Interviewer: The target is a GOLPH3/VPS74 family protein from Mangrovihabitans endophyticus: MAKNKVDPPSSSVSAWYREPQDRLSLVPFADEFFRLAHHDATGRLLLSSPVTAVGLSAALLVELAFSRRIKISDGSVRVEDAAPPADALSHRVLDLISGEPNGHTIRTWLAFLRTFAYEAVAERMT

The starting design is a 92-residue minibinder: RLDLEDSELKKKVMEEMEKLDTDPEFAQKYPDRLAKKSDEASAFVDAFANLLESVDIGKIIEEADEDDEKKRRARKRLLYIFRFILYLFFNN

Modelled complex:
Amino acid sequence: MAKNKVDPPSSSVSAWYREPQDRLSLVPFADEFFRLAHHDATGRLLLSSPVTAVGLSAALLVELAFSRRIKISDGSVRVEDAAPPADALSHRVLDLISGEPNGHTIRTWLAFLRTFAYEAVAERMT
Amino acid sequence: RLDLEDSELKKKVMEEMEKLDTDPEFAQKYPDRLAKKSDEASAFVDAFANLLESVDIGKIIEEADEDDEKKRRARKRLLYIFRFILYLFFNN
């Protein structure tokens, strides 16, 4: 938010405004990746749903790791703290992981979560 | 872990991305086509998993845990890595 925006040298300030993504992260990680997966210029670069869904699945795991609910190490995903996160989608994913106490690899979780990750992240963003 | 596999998967991904650049009809139908080709979708799962394992995301997050500045940098670094994988697909 607060940058000291004194009038920079009096040319077009908008030409100096580069990437809107440098917003310093009030946005969930998967939402930010979702926006990168869509081309703003056309609004409609659709997307390999399968590839984007895999990336979104990985991004949802990263959200849980940053909130210390899961640990990602040695290619595996394990629950570190089952306390429910405030975000409903993160809570849903954590419940799925917690429901598998024997644990699974990152590959297995990516393959499973991709079946719904695109729709779930898109819905959270609305 | 896999320099050889990583190399070959990366090459396959780059070949698919080249088609997206050179054939607009292919680009519009790519999601349907890829969804019907389970072998190719599996290759993208493997590419993502291999890349994420190579970066050791859990270690990056743990090392950034105590410092808000390091945490922001780790998040930004992870976002760029994810964007690189996606760029191999979209070629933006």

Where do they meet?

Designer: The binder's third, fourth and fifth helices cover a largely hydrophobic target surface that includes Phe29, Phe33, Val54, Ala58 and Phe66, with charged Glu32, Arg68 and Arg107 nearby. All structures here are modeled, so every effect on binding is a prediction rather than a measurement.

Interviewer: The first replacement is Ile57→Phe, in the binder's fourth helix. What happens?

Designer: Ile57 only grazes target Val62. Predicted binding is much stronger, and this becomes the working design. The binder repositions, with Phe57 against target Val62, Ala65 and Phe66, while binder Leu52 gains target Leu61. The broad ring probably covers a hydrophobic patch that isoleucine hardly reaches.

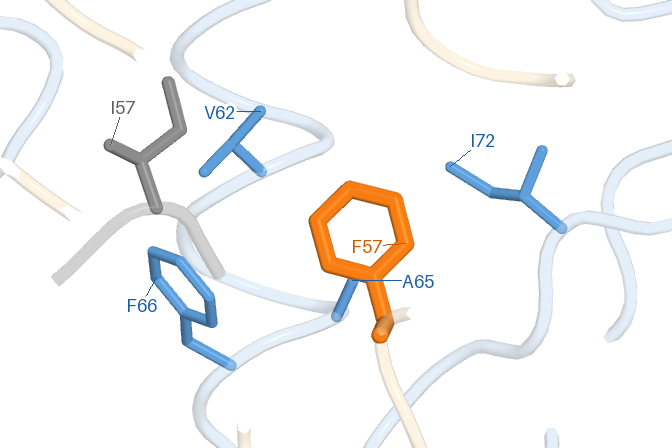
Ile57→Phe near target Val62, Ala65 and Phe66, with the old side chain gray, the new one orange and target residues blue. In every panel, a dashed line is a polar contact in that particular model; some don't hold up in repeat predictions, and the text doesn't count them.

Interviewer: And Phe57→Leu, at that same patch?

Designer: The calculation strongly disfavors it, so Phe57 stays. Leu57 trades the ring's partners for target Ile72 as the binder moves. Hydrophobic character alone seems insufficient here.

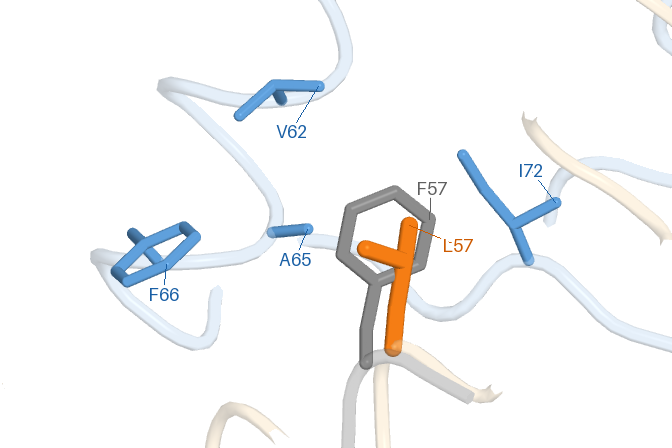
Phe57→Leu beside target Val62, Ala65, Phe66 and Ile72.

Interviewer: What about Leu52→Glu with Ile60→Met?

Designer: Leu52, in the third helix, nestles among target Ala58, Leu61, Ile72 and Ile106; Ile60 brushes target Phe66. The pair is predicted to be highly deleterious. Glu52 loses Ala58 and Leu61, and Met60 finds no lasting partner. A charge in a greasy pocket is a plausible cause, though the replacements aren't separated.

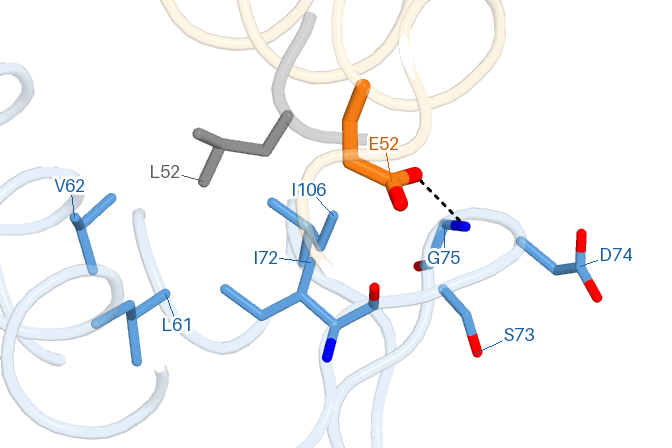
Leu52→Glu near target Leu61, Ile72, Ser73 and Ile106.

Interviewer: Next, Phe57→His with Leu78→Phe.

Designer: Phe57 covers its patch, and Leu78, in the fifth helix, touches target Phe29 and Val62. Predicted binding is far weaker, and the model cannot place the binder reliably. Histidine may be too polar, phenylalanine too bulky at 78, or both.

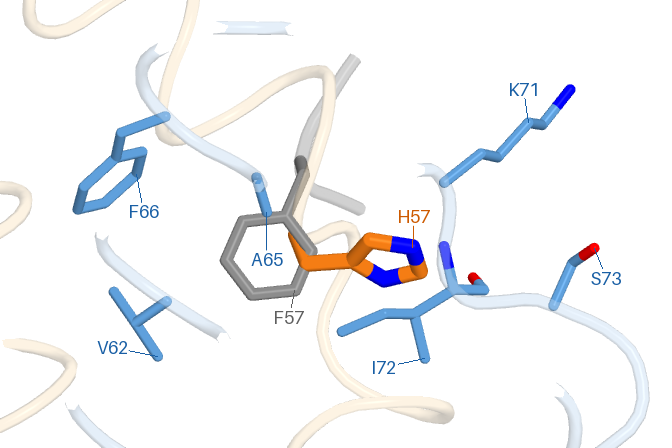
Phe57→His near target Val62, Ala65, Phe66 and Ile72.

Interviewer: How do Leu52→Ala and Arg75→Glu fare?

Designer: Leu52 fills its pocket. Binder Arg75 lies against target Phe29, hydrogen-bonds to the Val27 backbone and forms a salt bridge with Glu32. This variant is heavily disfavored by the calculation, with no dependable binding arrangement. Alanine would leave a cavity and glutamate could repel Glu32; either might be responsible.

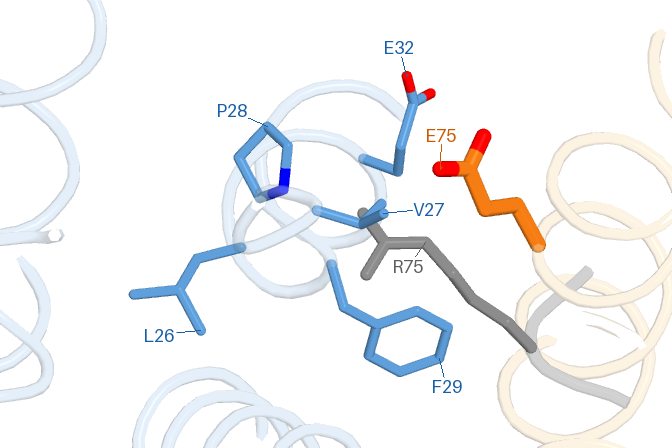
Arg75→Glu beside target Val27, Phe29 and Glu32.

Interviewer: And Phe57→Ile with Arg72→Lys?

Designer: Phe57 has its usual partners, while binder Arg72 skims target Arg18. Predicted binding is weaker. Ile57 only brushes target Ala65 and Ile72, and Lys72 makes no consistent contact. That fits the earlier preference for phenylalanine, though lysine could contribute.

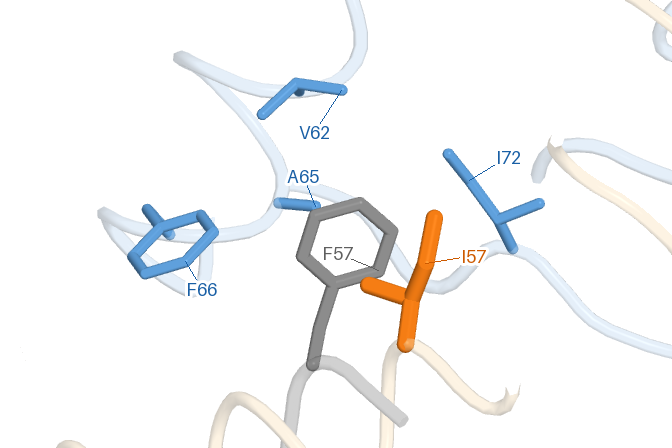
Phe57→Ile near target Val62, Ala65, Phe66 and Ile72.

Interviewer: What does Ala41→Ile do?

Designer: Ala41, in the third helix, is just within reach of target Val54 and Arg114. The replacement is predicted to be neutral and isn't kept. Ile41 meets target Pro50, Val51 and Arg114, but the binder shifts and its Phe44 loses target Val54. Gains and losses may cancel.

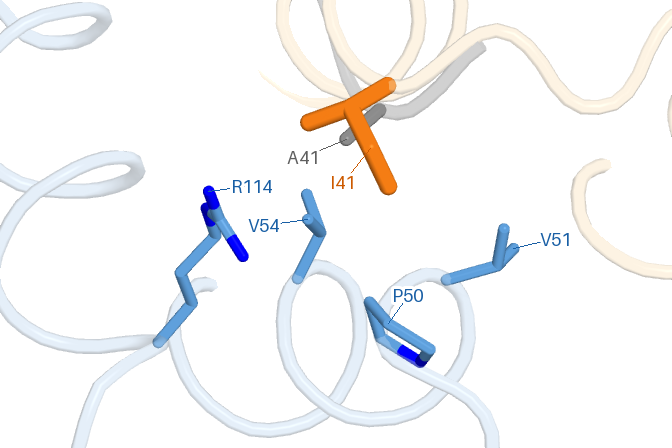
Ala41→Ile among target Pro50, Val51, Val54 and Arg114.

Interviewer: Now Phe82→Tyr, in the fifth helix.

Designer: Phe82 sits among target Phe29, Phe33, Ala58, Ala59 and Val62. Adding the hydroxyl makes predicted binding much weaker. Tyr82 hydrogen-bonds to the Ala59 backbone but loses Val62, and the displaced binder's Phe57 leaves target Phe66. The new bond probably cannot repay the cost of fitting a polar group into this snug pocket.

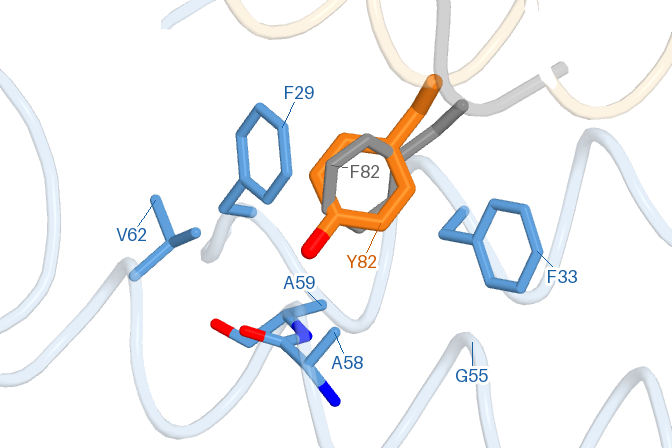
Phe82→Tyr among target Phe29, Phe33, Ala58, Ala59 and Val62.

Interviewer: What of Ser42→Asn with Glu53→Val?

Designer: Both lie in the third helix. Ser42 hardly reaches target Arg107; Glu53 touches target Ile106 and Gly75, hydrogen-bonding to the latter's backbone. The calculation disfavors the pair. Asn42 gains a hydrogen bond to target Arg114, but Val53 cannot keep glutamate's bond, and binder Leu52 loses target Ile72. Those losses may outweigh the gain.

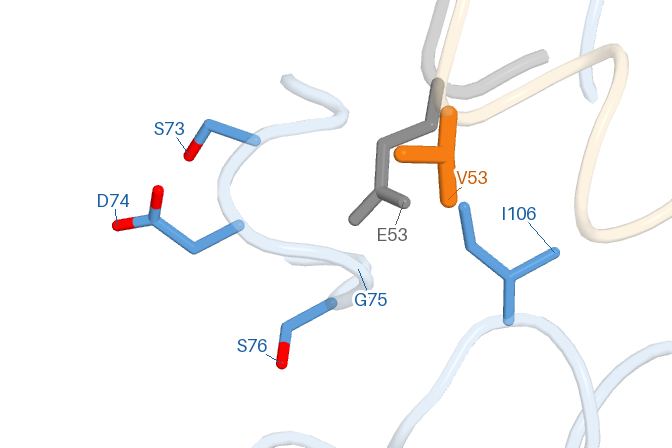
Glu53→Val beside target Gly75 and Ile106.

Interviewer: And Asp6→Glu with Leu52→Ala?

Designer: Asp6, in the first helix, lightly touches target Arg92 and Phe112, while Leu52 occupies its pocket. Together they are predicted to be severely deleterious, and no trustworthy placement emerges. Since the other change is conservative and peripheral, I suspect alanine at 52, although it never appears alone.

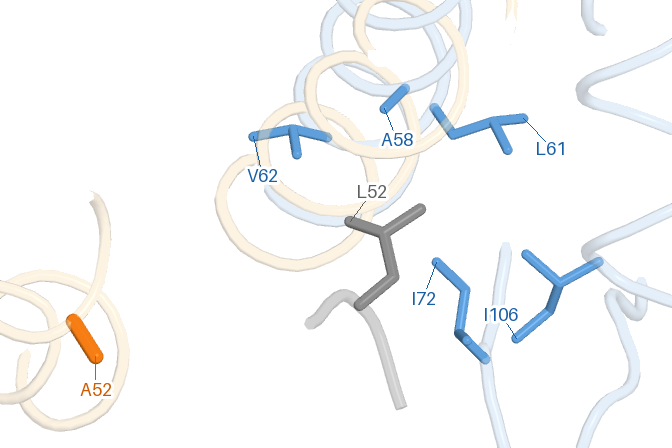
Leu52→Ala near target Ala58, Leu61, Ile72 and Ile106.

Interviewer: The next round combines Phe44→Met and Asp65→Asn.

Designer: Phe44, in the third helix, rests on target Val51 and Val54; Asp65, in the fourth, forms a salt bridge with target Arg68. Predicted binding is stronger, and both enter the working design. Met44 touches target Pro50 and Val51, and binder Leu86 and Phe89 now reach Val51 too. Asn65 gives up the salt bridge. Flexible methionine may let the helices settle around Val51, but neither replacement can take sole credit.

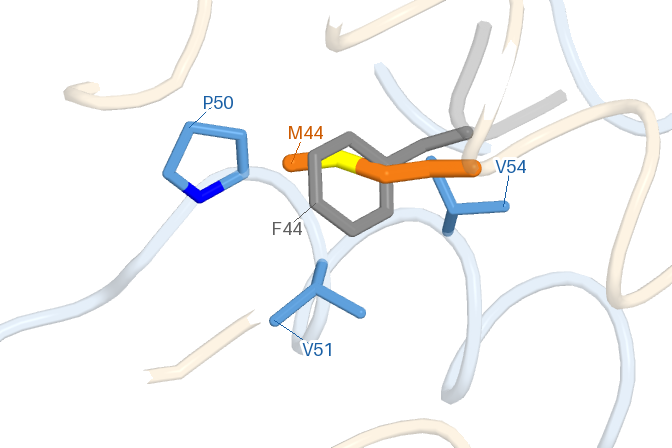
Phe44→Met beside target Pro50, Val51 and Val54.

Interviewer: How about Tyr30→Met with Phe82→Arg?

Designer: Tyr30, in a loop, has no regular target partner, whereas Phe82 fills its pocket. The calculation disfavors this by a wide margin. Met30 remains unengaged, Arg82 retains only target Phe29, and binder Arg75 loses its bond to the target backbone. As with tyrosine, polarity at 82 is the likely problem.

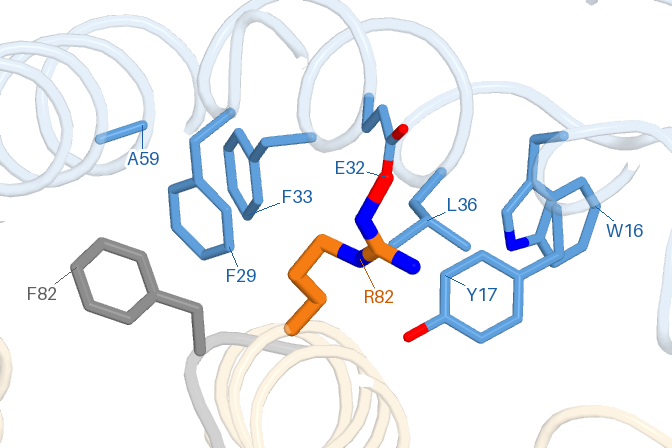
Phe82→Arg near target Phe29, Phe33 and Ala59.

Interviewer: And Leu78→Thr alone?

Designer: Leu78 now contacts target Phe29, Val62 and Phe66. Predicted binding weakens. Thr78 holds only Phe29, and binder Ile60 slips off Phe66. Threonine is probably too short and polar to span these hydrophobic residues.

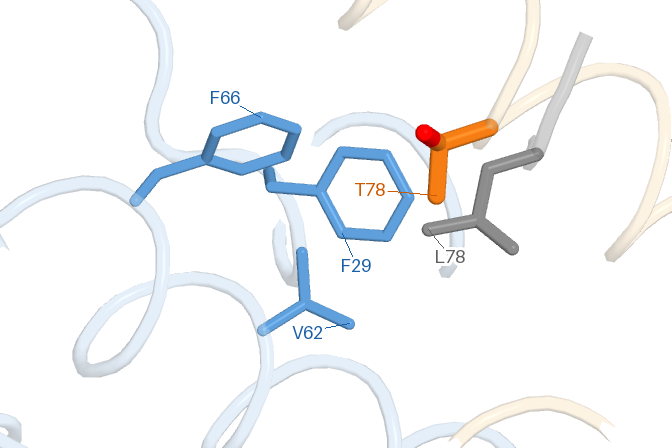
Leu78→Thr beside target Phe29, Val62 and Phe66.

Interviewer: What comes of Leu9→Phe with Asp46→His?

Designer: Leu9, in the first helix, touches target His104, Thr108 and Trp109; Asp46, in the third, forms a salt bridge with target Arg107. Predicted binding is essentially unchanged, so neither is adopted. Phe9 makes no persistent contact, while His46 hydrogen-bonds to Arg107. Contacts reshuffle elsewhere, perhaps compensating, and neither old residue appears indispensable.

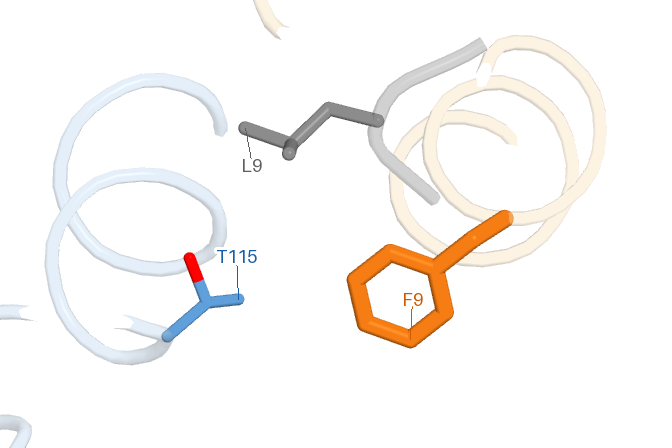
Leu9→Phe with target Thr115.

Interviewer: Then Asp6→Thr with Lys36→Asp?

Designer: In the working design, Asp6 hydrogen-bonds to target His104, and loop residue Lys36 has no stable target contact. The pair is predicted to be deleterious. Thr6 hydrogen-bonds to target Arg92 and touches Leu96, while Asp36 stays unengaged. These contacts don't explain the decline.

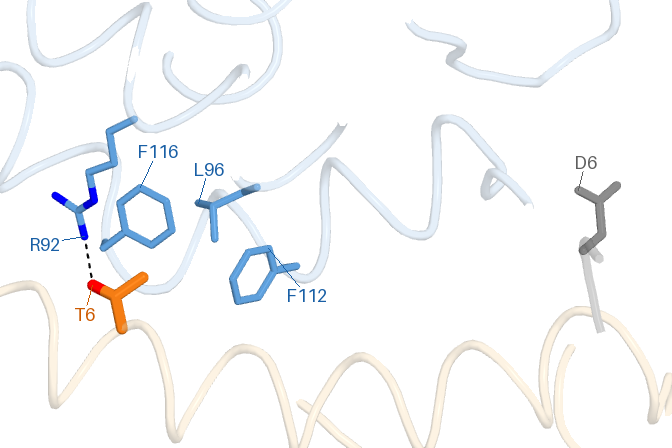
Asp6→Thr near target Arg92 and Leu96.

Interviewer: What about Ala49→Leu with Arg83→Lys?

Designer: Ala49, in the third helix, lies against target Ile106 and Arg107; Arg83, in the fifth, against target Leu36. Predicted binding drops sharply. Lys83 keeps Leu36, but Leu49 loses Ile106, and binder Leu52 parts from target Leu61. The larger side chain at 49 may wedge the helix away, though its effect isn't isolated.

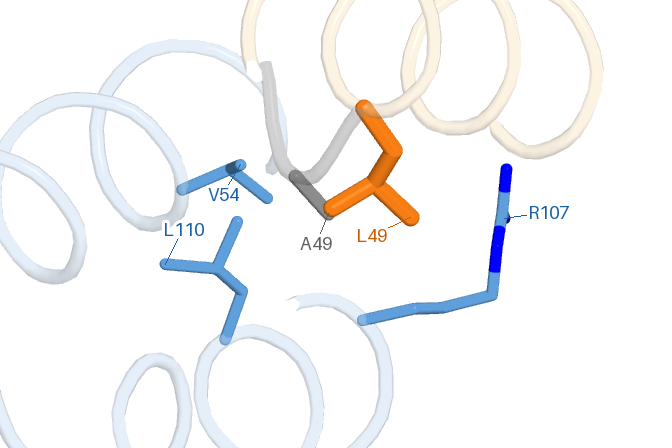
Ala49→Leu near target Val54, Arg107 and Leu110.

Interviewer: And Asp6→Thr with Asp67→Ser?

Designer: Asp6 has its bond to target His104, while Asp67, in a loop, lacks a steady partner. This pair is predicted to be beneficial and joins the working design. Neither new residue holds on to the target, although the binder shifts and its Phe90 gains target Ser49. The contacts offer no clear explanation, and Thr6 also appears in a disfavored pair, so I can't credit it alone.

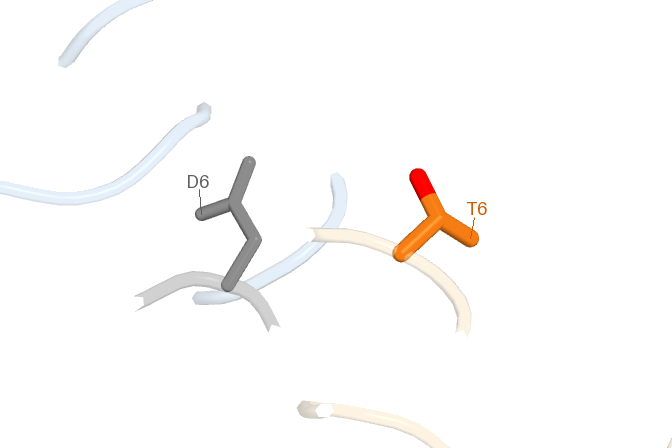
Asp6→Thr, with no target residue close enough to be drawn.

Interviewer: What happens with Ala41→Ile and Leu78→Thr together?

Designer: Ala41 grazes target Arg114, and Leu78 touches target Phe29 and Val62. The calculation strongly disfavors the combination. Ile41 reaches target Pro50 and Arg114, but Thr78 loses Val62, binder Met44 loses Pro50, and binder Phe89 loses target Val51. Given the earlier single replacements, threonine is the likelier culprit, perhaps aggravated by isoleucine displacing its neighbors.

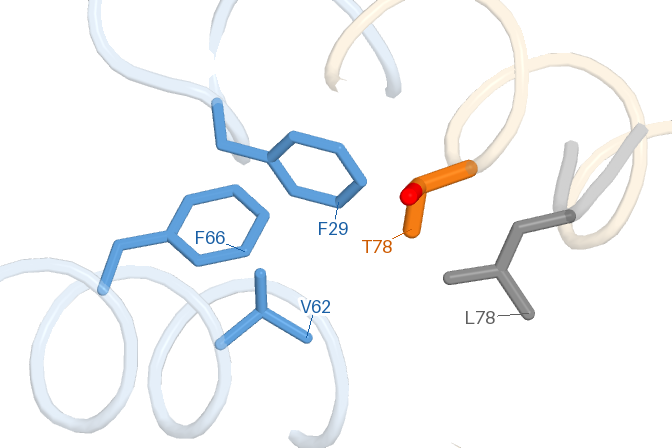
Leu78→Thr near target Phe29, Val62 and Phe66.

Interviewer: Which design comes out best overall?

Designer: The one carrying Asp6→Thr, Phe44→Met, Ile57→Phe, Asp65→Asn and Asp67→Ser. Its predicted binding is far stronger than the starting design's, and its interface is modeled with confidence.

Its sequence is: RLDLETSELKKKVMEEMEKLDTDPEFAQKYPDRLAKKSDEASAMVDAFANLLESVDFGKIIEEANESDEKKRRARKRLLYIFRFILYLFFNN

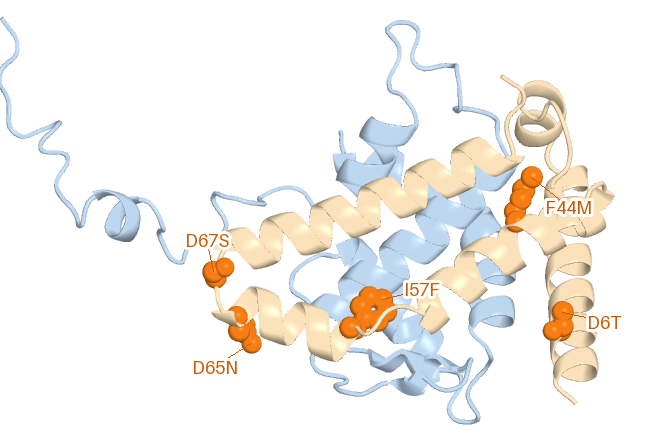
The final complex, with the target pale blue, the binder pale orange and side chains that differ from the start as orange spheres.

Interviewer: So what does this target want from a binder?

Designer: The predictions chiefly favor well-fitted hydrophobic side chains. The clearest cases are phenylalanine at binder position 57, over target Val62, Ala65 and Phe66; phenylalanine at 82, in the pocket beside target Phe29 and Phe33; and leucine at 78, spanning target Phe29 and Val62.

Evidence from paired replacements also supports leucine at 52, against target Leu61 and Ile72; a small residue at 49; and methionine at 44, joining binder Leu86 and Phe89 around target Val51. Among polar contacts, it favors keeping binder Arg75 opposite target Glu32 and the Val27 backbone. The salt bridge to target Arg68 appears expendable, and a hydrogen bond may suffice between position 46 and target Arg107.

The calculations argue against smaller side chains at 52, 57 or 78, polar groups at 52 or 82, and extra bulk at 49. A new contact is not expected to help when making it pulls these hydrophobic residues out of place.